# Designing a minibinder against a halobacterial output domain protein

The target was a halobacterial output domain-containing protein from Halosimplex pelagicum, possibly a single domain of it: MDGLSQECVAVRRTYDSTATNPSIAVLEALADIKNKRPEELSGPNQPRLYDKVDTDALDQLLTDSEDLTVSFQFEQYRIRVTERELTVTLE

The starting design was a 73-residue minibinder: MTETFRFEDPRPGDSRDWFLEFVVERREGDIYVNVFRRNRRTGERRELLEIEASSARSFEEAVRLALLLVFPQ

Predicted starting complex, target first:
Amino acid sequence: MDGLSQECVAVRRTYDSTATNPSIAVLEALADIKNKRPEELSGPNQPRLYDKVDTDALDQLLTDSEDLTVSFQFEQYRIRVTERELTVTLE
Amino acid sequence: MTETFRFEDPRPGDSRDWFLEFVVERREGDIYVNVFRRNRRTGERRELLEIEASSARSFEEAVRLALLLVFPQ
Repeated sequence: MDGLSQECVAVRRTYDSTATNPSIAVLEALADIKNKRPEELSGPNQPRLYDKVDTDALDQLLTDSEDLTVSFQFEQYRIRVTERELTVTLE
Repeated sequence: MTETFRFEDPRPGDSRDWFLEFVVERREGDIYVNVFRRNRRTGERRELLEIEASSARSFEEAVRLALLLVFPQ
């Protein structure tokens, strides 16, 4: 139950939250990992990002603060996002 | 020091057996909030999200930030 897992970083990127909303940056990273366009991630019976986290709140809170980090699980990935950095790890 | 806050899950339908559990702790001046969905019958615990809120001045403030992220709308 601890962090002895062999985490594999699938994406690590920086971005500008004033230019690209954090929620969009996350979707773009997931689309790149899956080799899909972002609009292809929202198919029938597929989990959606906004089912896991309020994306409007995510965007507003992270854009307004450099001292906030949000982490959550989406499918087999763990997403960690701040106002300028995004990491997606395979768990 | 760790504190736990509990809220009813606002989602309609089958969520009546589940509640939200916010586990809050301070480490070196930063406040961390881990949010779980927990089954009141089985004790099953599912992580929803974690925040690290260096700017929060109290556990209650950090919980409020986490609540905004968890509740759709």

The site combined an exposed strand of the target, Thr69 to Phe72, with a neighboring hydrophobic patch around Val53, Ala57, Leu58 and Leu61. The binder's fourth strand paired with the target, its Glu50, Glu52 and Ser54 making backbone hydrogen bonds to the target's Ser71, Thr69 and Asp67. Its helix laid Leu65 and Leu69 against the patch.

All structures here were computed rather than measured, so every effect on binding is a prediction. Substitutions refer to the binder, and each trial was made on and compared with the current lead, initially the starting design.

Trial 1. E47A, S54T, L69V and F71W together gave a large predicted loss. The complex could not be modeled reliably, so the new contacts were unknown. Previously, the binder's Glu47 had formed a salt bridge with the target's Arg78, and its Leu69 had reached across the hydrophobic patch. Alanine cannot form that bridge and valine has less reach, but no single cause could be identified.

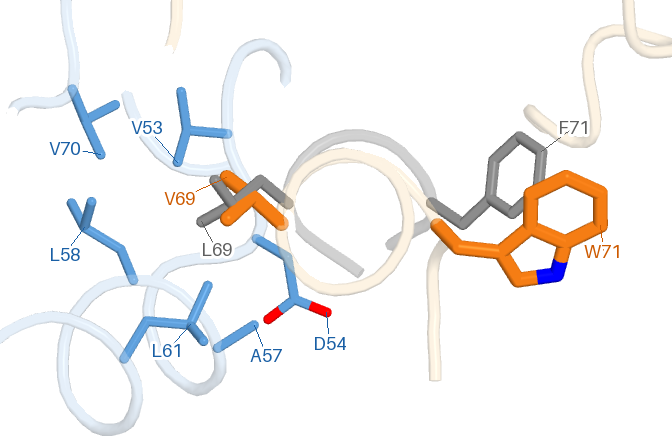
L69V and F71W near the target's Val53, Asp54, Ala57 and Leu61, with old side chains in gray, new ones in orange and target residues in blue. Throughout, dashed lines are the polar contacts of just the one model drawn; only those that persist from model to model count as bonds in the text.

Trial 2. With L49A, E50K, L68Q and L69I, the design was much less likely to bind, by the model. The binder's Lys50 kept the backbone bond to the target's Ser71, and positions 49 and 68 remained peripheral. Ile69 retained most of leucine's contacts, but both it and the binder's Ile51 lost their packing against the target's Val70. A looser hydrophobic fit may have contributed.

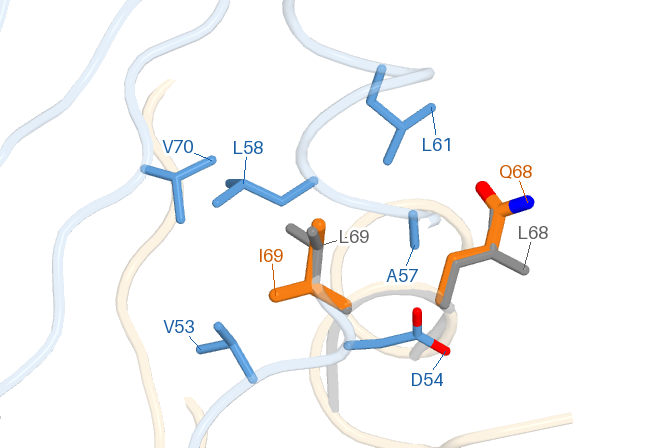
L69I and L68Q beside the target's Val53, Ala57, Leu58, Leu61 and Val70.

Trial 3. A62L and F71P were predicted to improve binding, and this design became the current lead. In the loop after the binder's helix, Phe71 had only grazed the target's Asp54, whereas Pro71 nestled against its Asp51, Lys52 and Val53. Proline restricts the backbone and may have held the loop in a suitable shape. Leu62, in the helix, merely brushed the target's Leu68, so proline was the likelier contributor, though neither was tested alone. Elsewhere, the binder's Glu50 gained a salt bridge to the target's Arg78 and its Arg57 a hydrogen bond to Ser65, while its Ile51 lost hydrophobic packing.

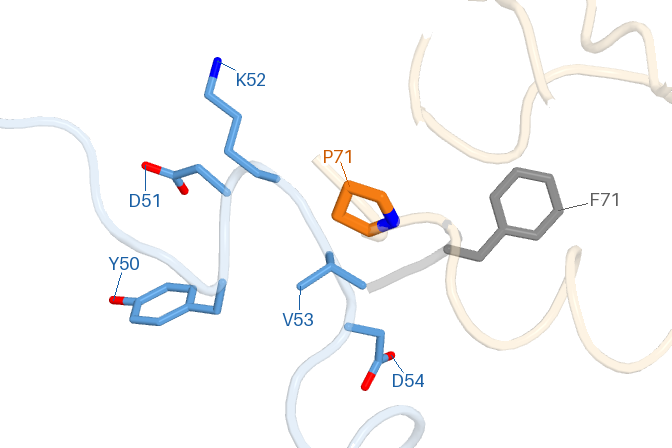
F71P beside the target's Tyr50, Asp51, Lys52, Val53 and Asp54.

Trial 4. D30R and L68A left predicted binding about the same, and were not kept. Arg30, on the binder's third strand, came only into marginal contact with the target's Asp67. Ala68 skimmed the target's Asp54 and Ala57 just as leucine had, suggesting that bulk mattered little there. The binder's Glu50 lost its bridge to the target's Arg78 without evident cost.

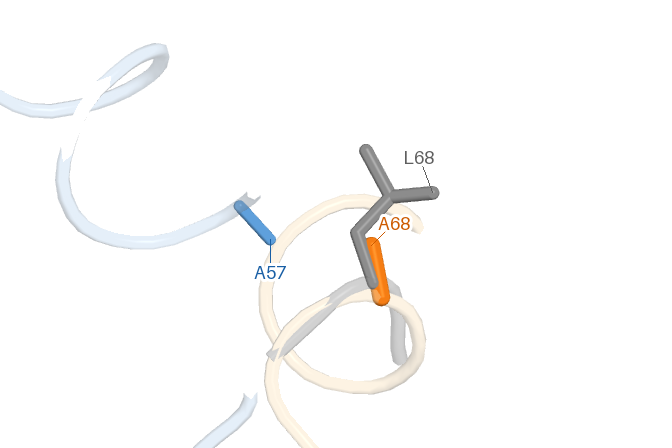
L68A next to the target's Ala57.

Trial 5. F22V, S54P, V63A and L65I produced a predicted gain, and all were carried forward in the current lead. Binder positions 22 and 63 made no lasting target contact before or after, and Ile65 rested against the target's Leu61 as leucine had. Pro54, on the pairing strand, still lay against the target's Asp67 but gave up serine's backbone hydrogen bond to it. Stiffening the strand might have helped, though the contacts did not explain the gain.

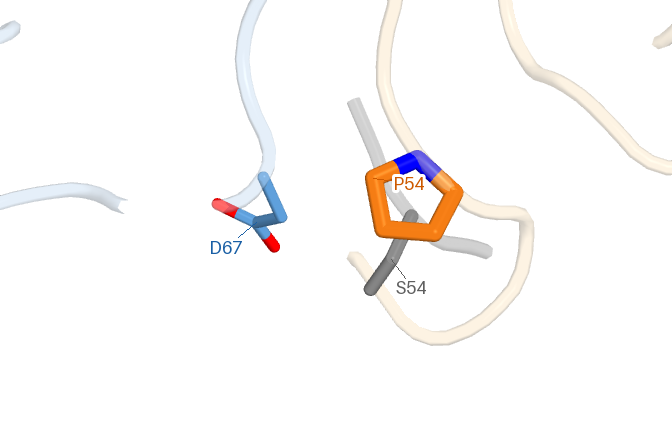
S54P next to the target's Asp67.

Trial 6. The combination L48F, E50K, E52V and L69I was predicted to destabilize the complex severely. The strand pairing survived, and the binder's Phe48 added a backbone bond to the target's Lys52. However, Val52 could not maintain the salt bridge that Glu52 made to the target's Arg80 in the current lead. Ile69 lost the target's Ala57, and the binder's Arg57 came off the target's Leu68. Losing charge pairing and packing together plausibly outweighed the new bond.

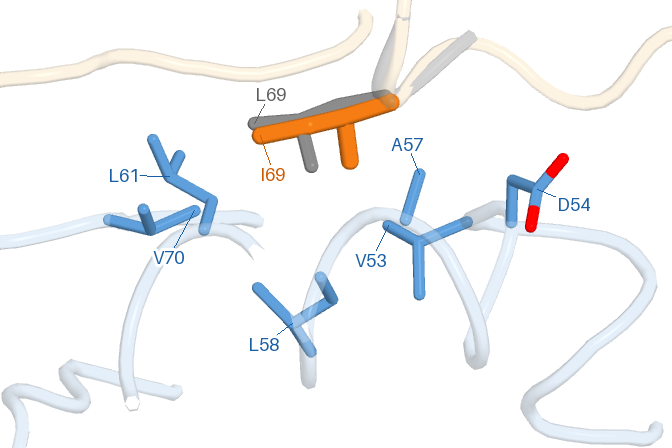
L69I among the target's Val53, Ala57, Leu58, Leu61 and Val70.

Trial 7. I51T, E52H, V70R and P72D were expected to hurt binding greatly. The binder shifted on the target. Its Arg70, replacing a peripheral loop valine, engaged the target's Asp51 and Lys52, and its Thr51 met the target's Val70, while Asp72 stayed marginal. But His52 lacked the bridge to the target's Arg80, the binder's Arg57 lost its bridge to Asp67, and its Leu69 lost both Ala57 and the backbone bond to Asp54. The new contacts, including polar ones along the helix, apparently did not compensate.

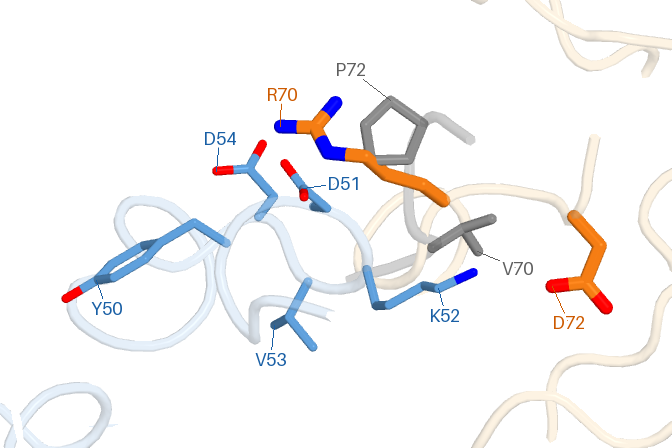
V70R and P72D near the target's Asp51, Lys52 and Asp54, with the old binder laid onto the new pose.

Trial 8. L48V and L69I resulted in a predicted loss. On the binder's pairing strand, Val48 gave up only a faint contact with the target's Lys52. Ile69 again failed to pack against the target's Ala57. Isoleucine matches leucine in size but branches closer to the backbone, so the patch seemed sensitive to shape, although L48V may have shared the cost.

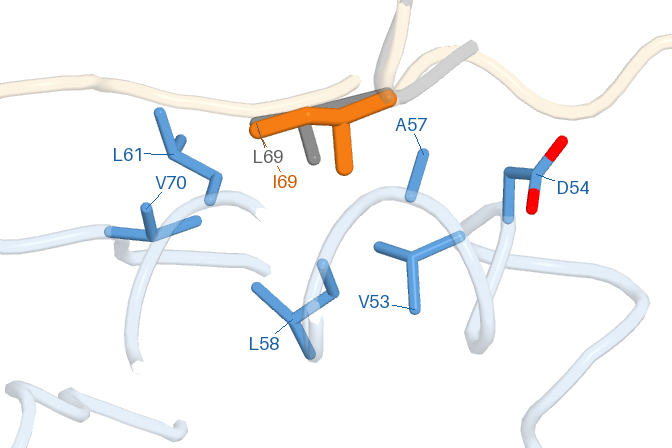
L69I facing the target's Val53, Ala57, Leu58, Leu61 and Val70.

Trial 9. L49M, E50P, A53L and V70A were predicted to impair binding sharply. Proline has no backbone NH to donate, and the binder's Pro50 lost the bond to the target's Ser71. The binder's Glu52 switched from the target's Thr69 to Ser71, indicating that the strands had slipped out of register. Met49 gained packing against the target's Val53 and Phe72, and Leu53 against its Val70, while Ala70 stayed peripheral. The extra hydrophobic contact seemingly could not offset the disrupted pairing.

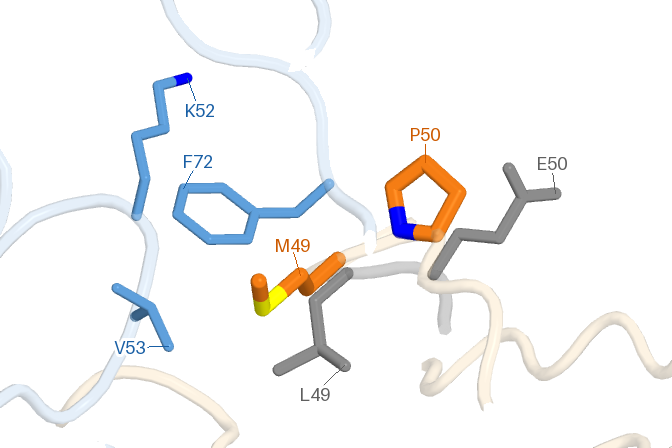
E50P and L49M near the target's Lys52, Val53 and Phe72, with the old binder laid onto the new pose.

Trial 10. L68Q and L69A made the design less likely to bind, by the model. The binder's Gln68 stayed at the rim, as leucine had. Ala69 kept the backbone bond to the target's Asp54 but lost all of leucine's packing in the patch, and the binder's Arg57 left the target's Leu68. A methyl group was probably too short to cover this surface.

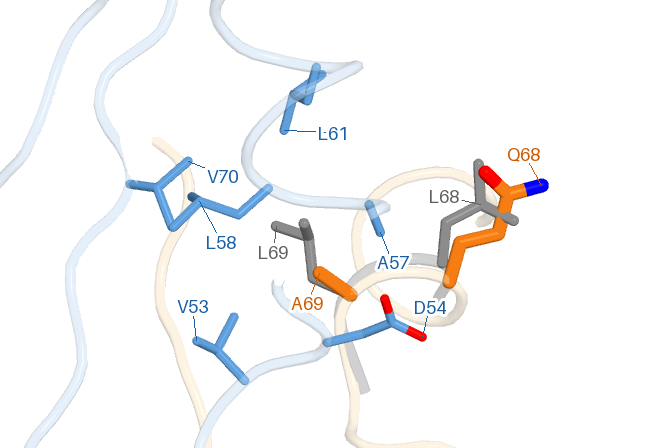
L69A and L68Q beside the target's Val53, Asp54, Ala57, Leu58 and Leu61.

Trial 11. G13L and V35A were roughly neutral for predicted binding, and the current lead stood. These positions, in a binder loop and its third strand, had no persistent contact with the target before or after, consistent with their small influence.

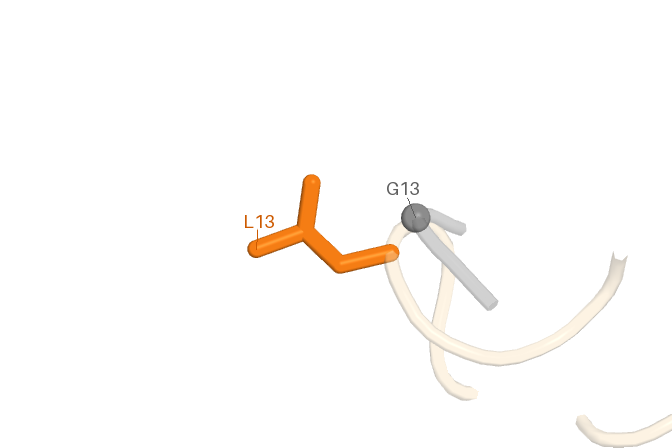
G13L, with no target residue close enough to be drawn.

Trial 12. For L68I and L69N, the predicted loss was large. The binder's Ile68 was as peripheral as leucine. Asn69 kept the bond to the target's Asp54 and the contact with Ala57, and added a hydrogen bond to the backbone of Leu58, but lost packing against Val53, Leu58, Leu61 and Val70. Placing a polar amide on a hydrophobic surface probably cost more than that bond returned.

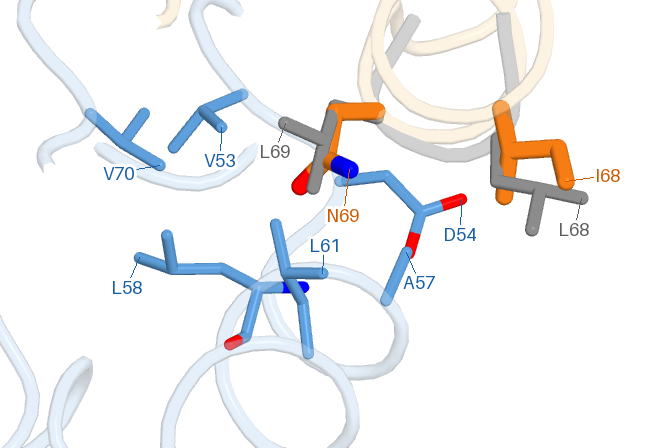
L69N and L68I near the target's Val53, Asp54, Ala57, Leu58 and Leu61.

Trial 13. L49Q and L69F were predicted to destabilize the complex greatly. No dependable binding geometry emerged, so any explanation was tentative. A rigid phenyl ring may not have fitted where the binder's Leu69 had sat. Glutamine also introduced polarity where its Leu49 had lightly touched the target's Ser71 and Phe72.

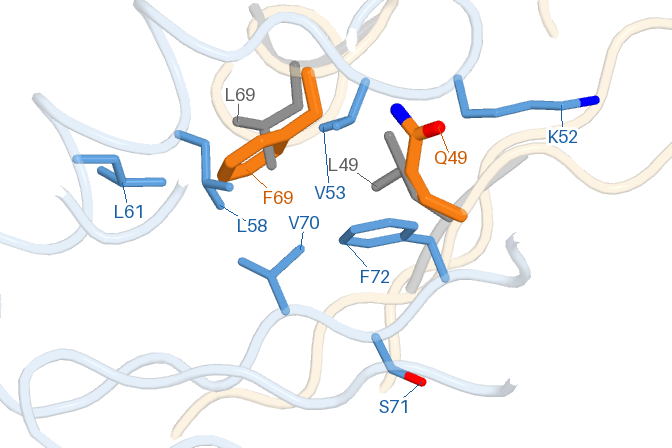
L69F and L49Q near the target's Val53, Leu58, Leu61, Val70, Ser71 and Phe72.

Trial 14. With E52D, A53N, P54Q and Q73N, binding was expected to suffer badly. The binder's Asp52 kept the backbone bond to the target's Thr69 but lost the bridge to Arg80, plausibly because aspartate is shorter than glutamate. Asn53 pressed a polar group against the target's Leu68, which alanine had only brushed, and the terminal Asn73 lost a faint contact. New hydrogen bonds from the binder's Gln54 and Ser55 to the target's Asp67 did not rescue the prediction.

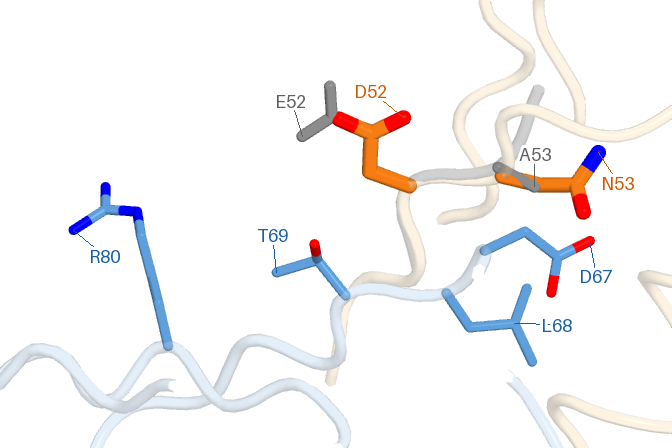
E52D and A53N beside the target's Asp67, Leu68, Thr69 and Arg80.

Trial 15. L48A and A53I left the design far less likely to bind, by the model. The binder could not be placed with confidence. Both original strand residues had made only light contacts, Leu48 with the target's Lys52 and Phe72 and Ala53 with its Asp67 and Leu68, which did not explain the result. Crowding at position 53 or weakened packing within the binder were possibilities.

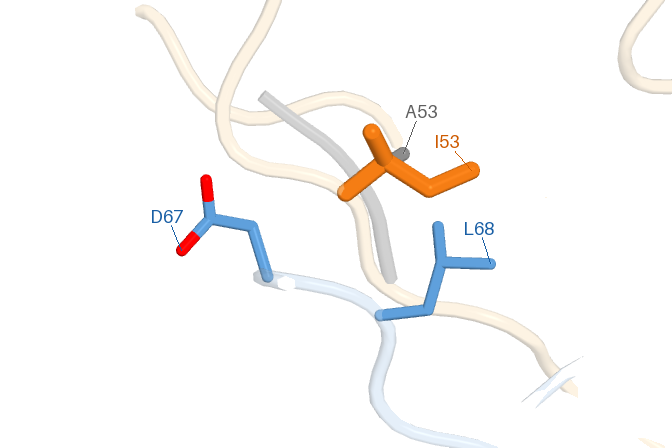
A53I next to the target's Asp67 and Leu68.

Trial 16. V22I and L68A brought no appreciable predicted change, and were not kept. Position 22, on the binder's second strand, remained out of steady contact. Ala68 preserved leucine's glancing contacts with the target's Asp54 and Ala57, echoing trial 4.

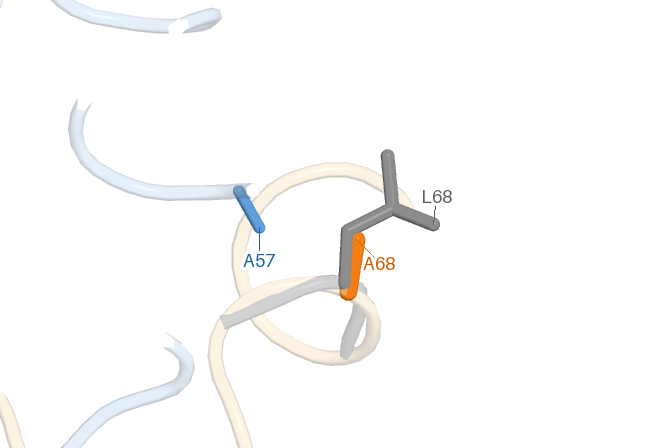
L68A beside the target's Ala57.

The best design came from trial 5 and carried F22V, S54P, A62L, V63A, L65I and F71P. Its interface was modeled with confidence, and its predicted gain over the start was large.

Its sequence was: MTETFRFEDPRPGDSRDWFLEVVVERREGDIYVNVFRRNRRTGERRELLEIEAPSARSFEELARIALLLVPPQ

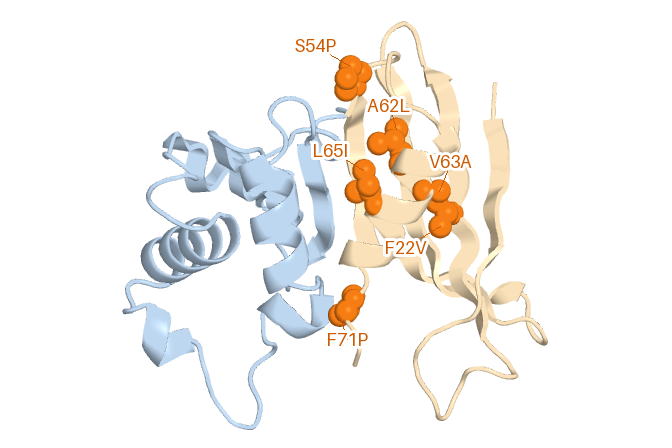
The final complex, with the target in pale blue, the binder in pale orange and side chains that differ from the start as orange spheres.

Against this target, the predictions favor leucine at binder position 69, covering the target's Val53, Ala57, Leu58, Leu61 and Val70. Smaller, beta-branched, aromatic and polar replacements all appeared only in designs with predicted losses, though always alongside other substitutions. An aliphatic residue at position 65 extends this packing over the target's Leu61, while position 68 tolerates alanine.

The predictions also favor an intact strand pairing, from binder positions 50 and 52 to the target's Ser71 and Thr69. Position 52 appears to need glutamate's charge and length to reach the target's Arg80, and the binder's Arg57 complements the target's Asp67 and Leu68. Prolines at binder positions 54 and 71, against the target's Asp67 and its Lys52 and Val53 respectively, each accompanied a predicted gain.

By the same evidence, it seems best to avoid proline or lysine at binder position 50, residues larger than alanine at 53, replacements for the binder's Leu48 and Leu49, and new peripheral contacts that come at the expense of the hydrophobic patch or the strand register.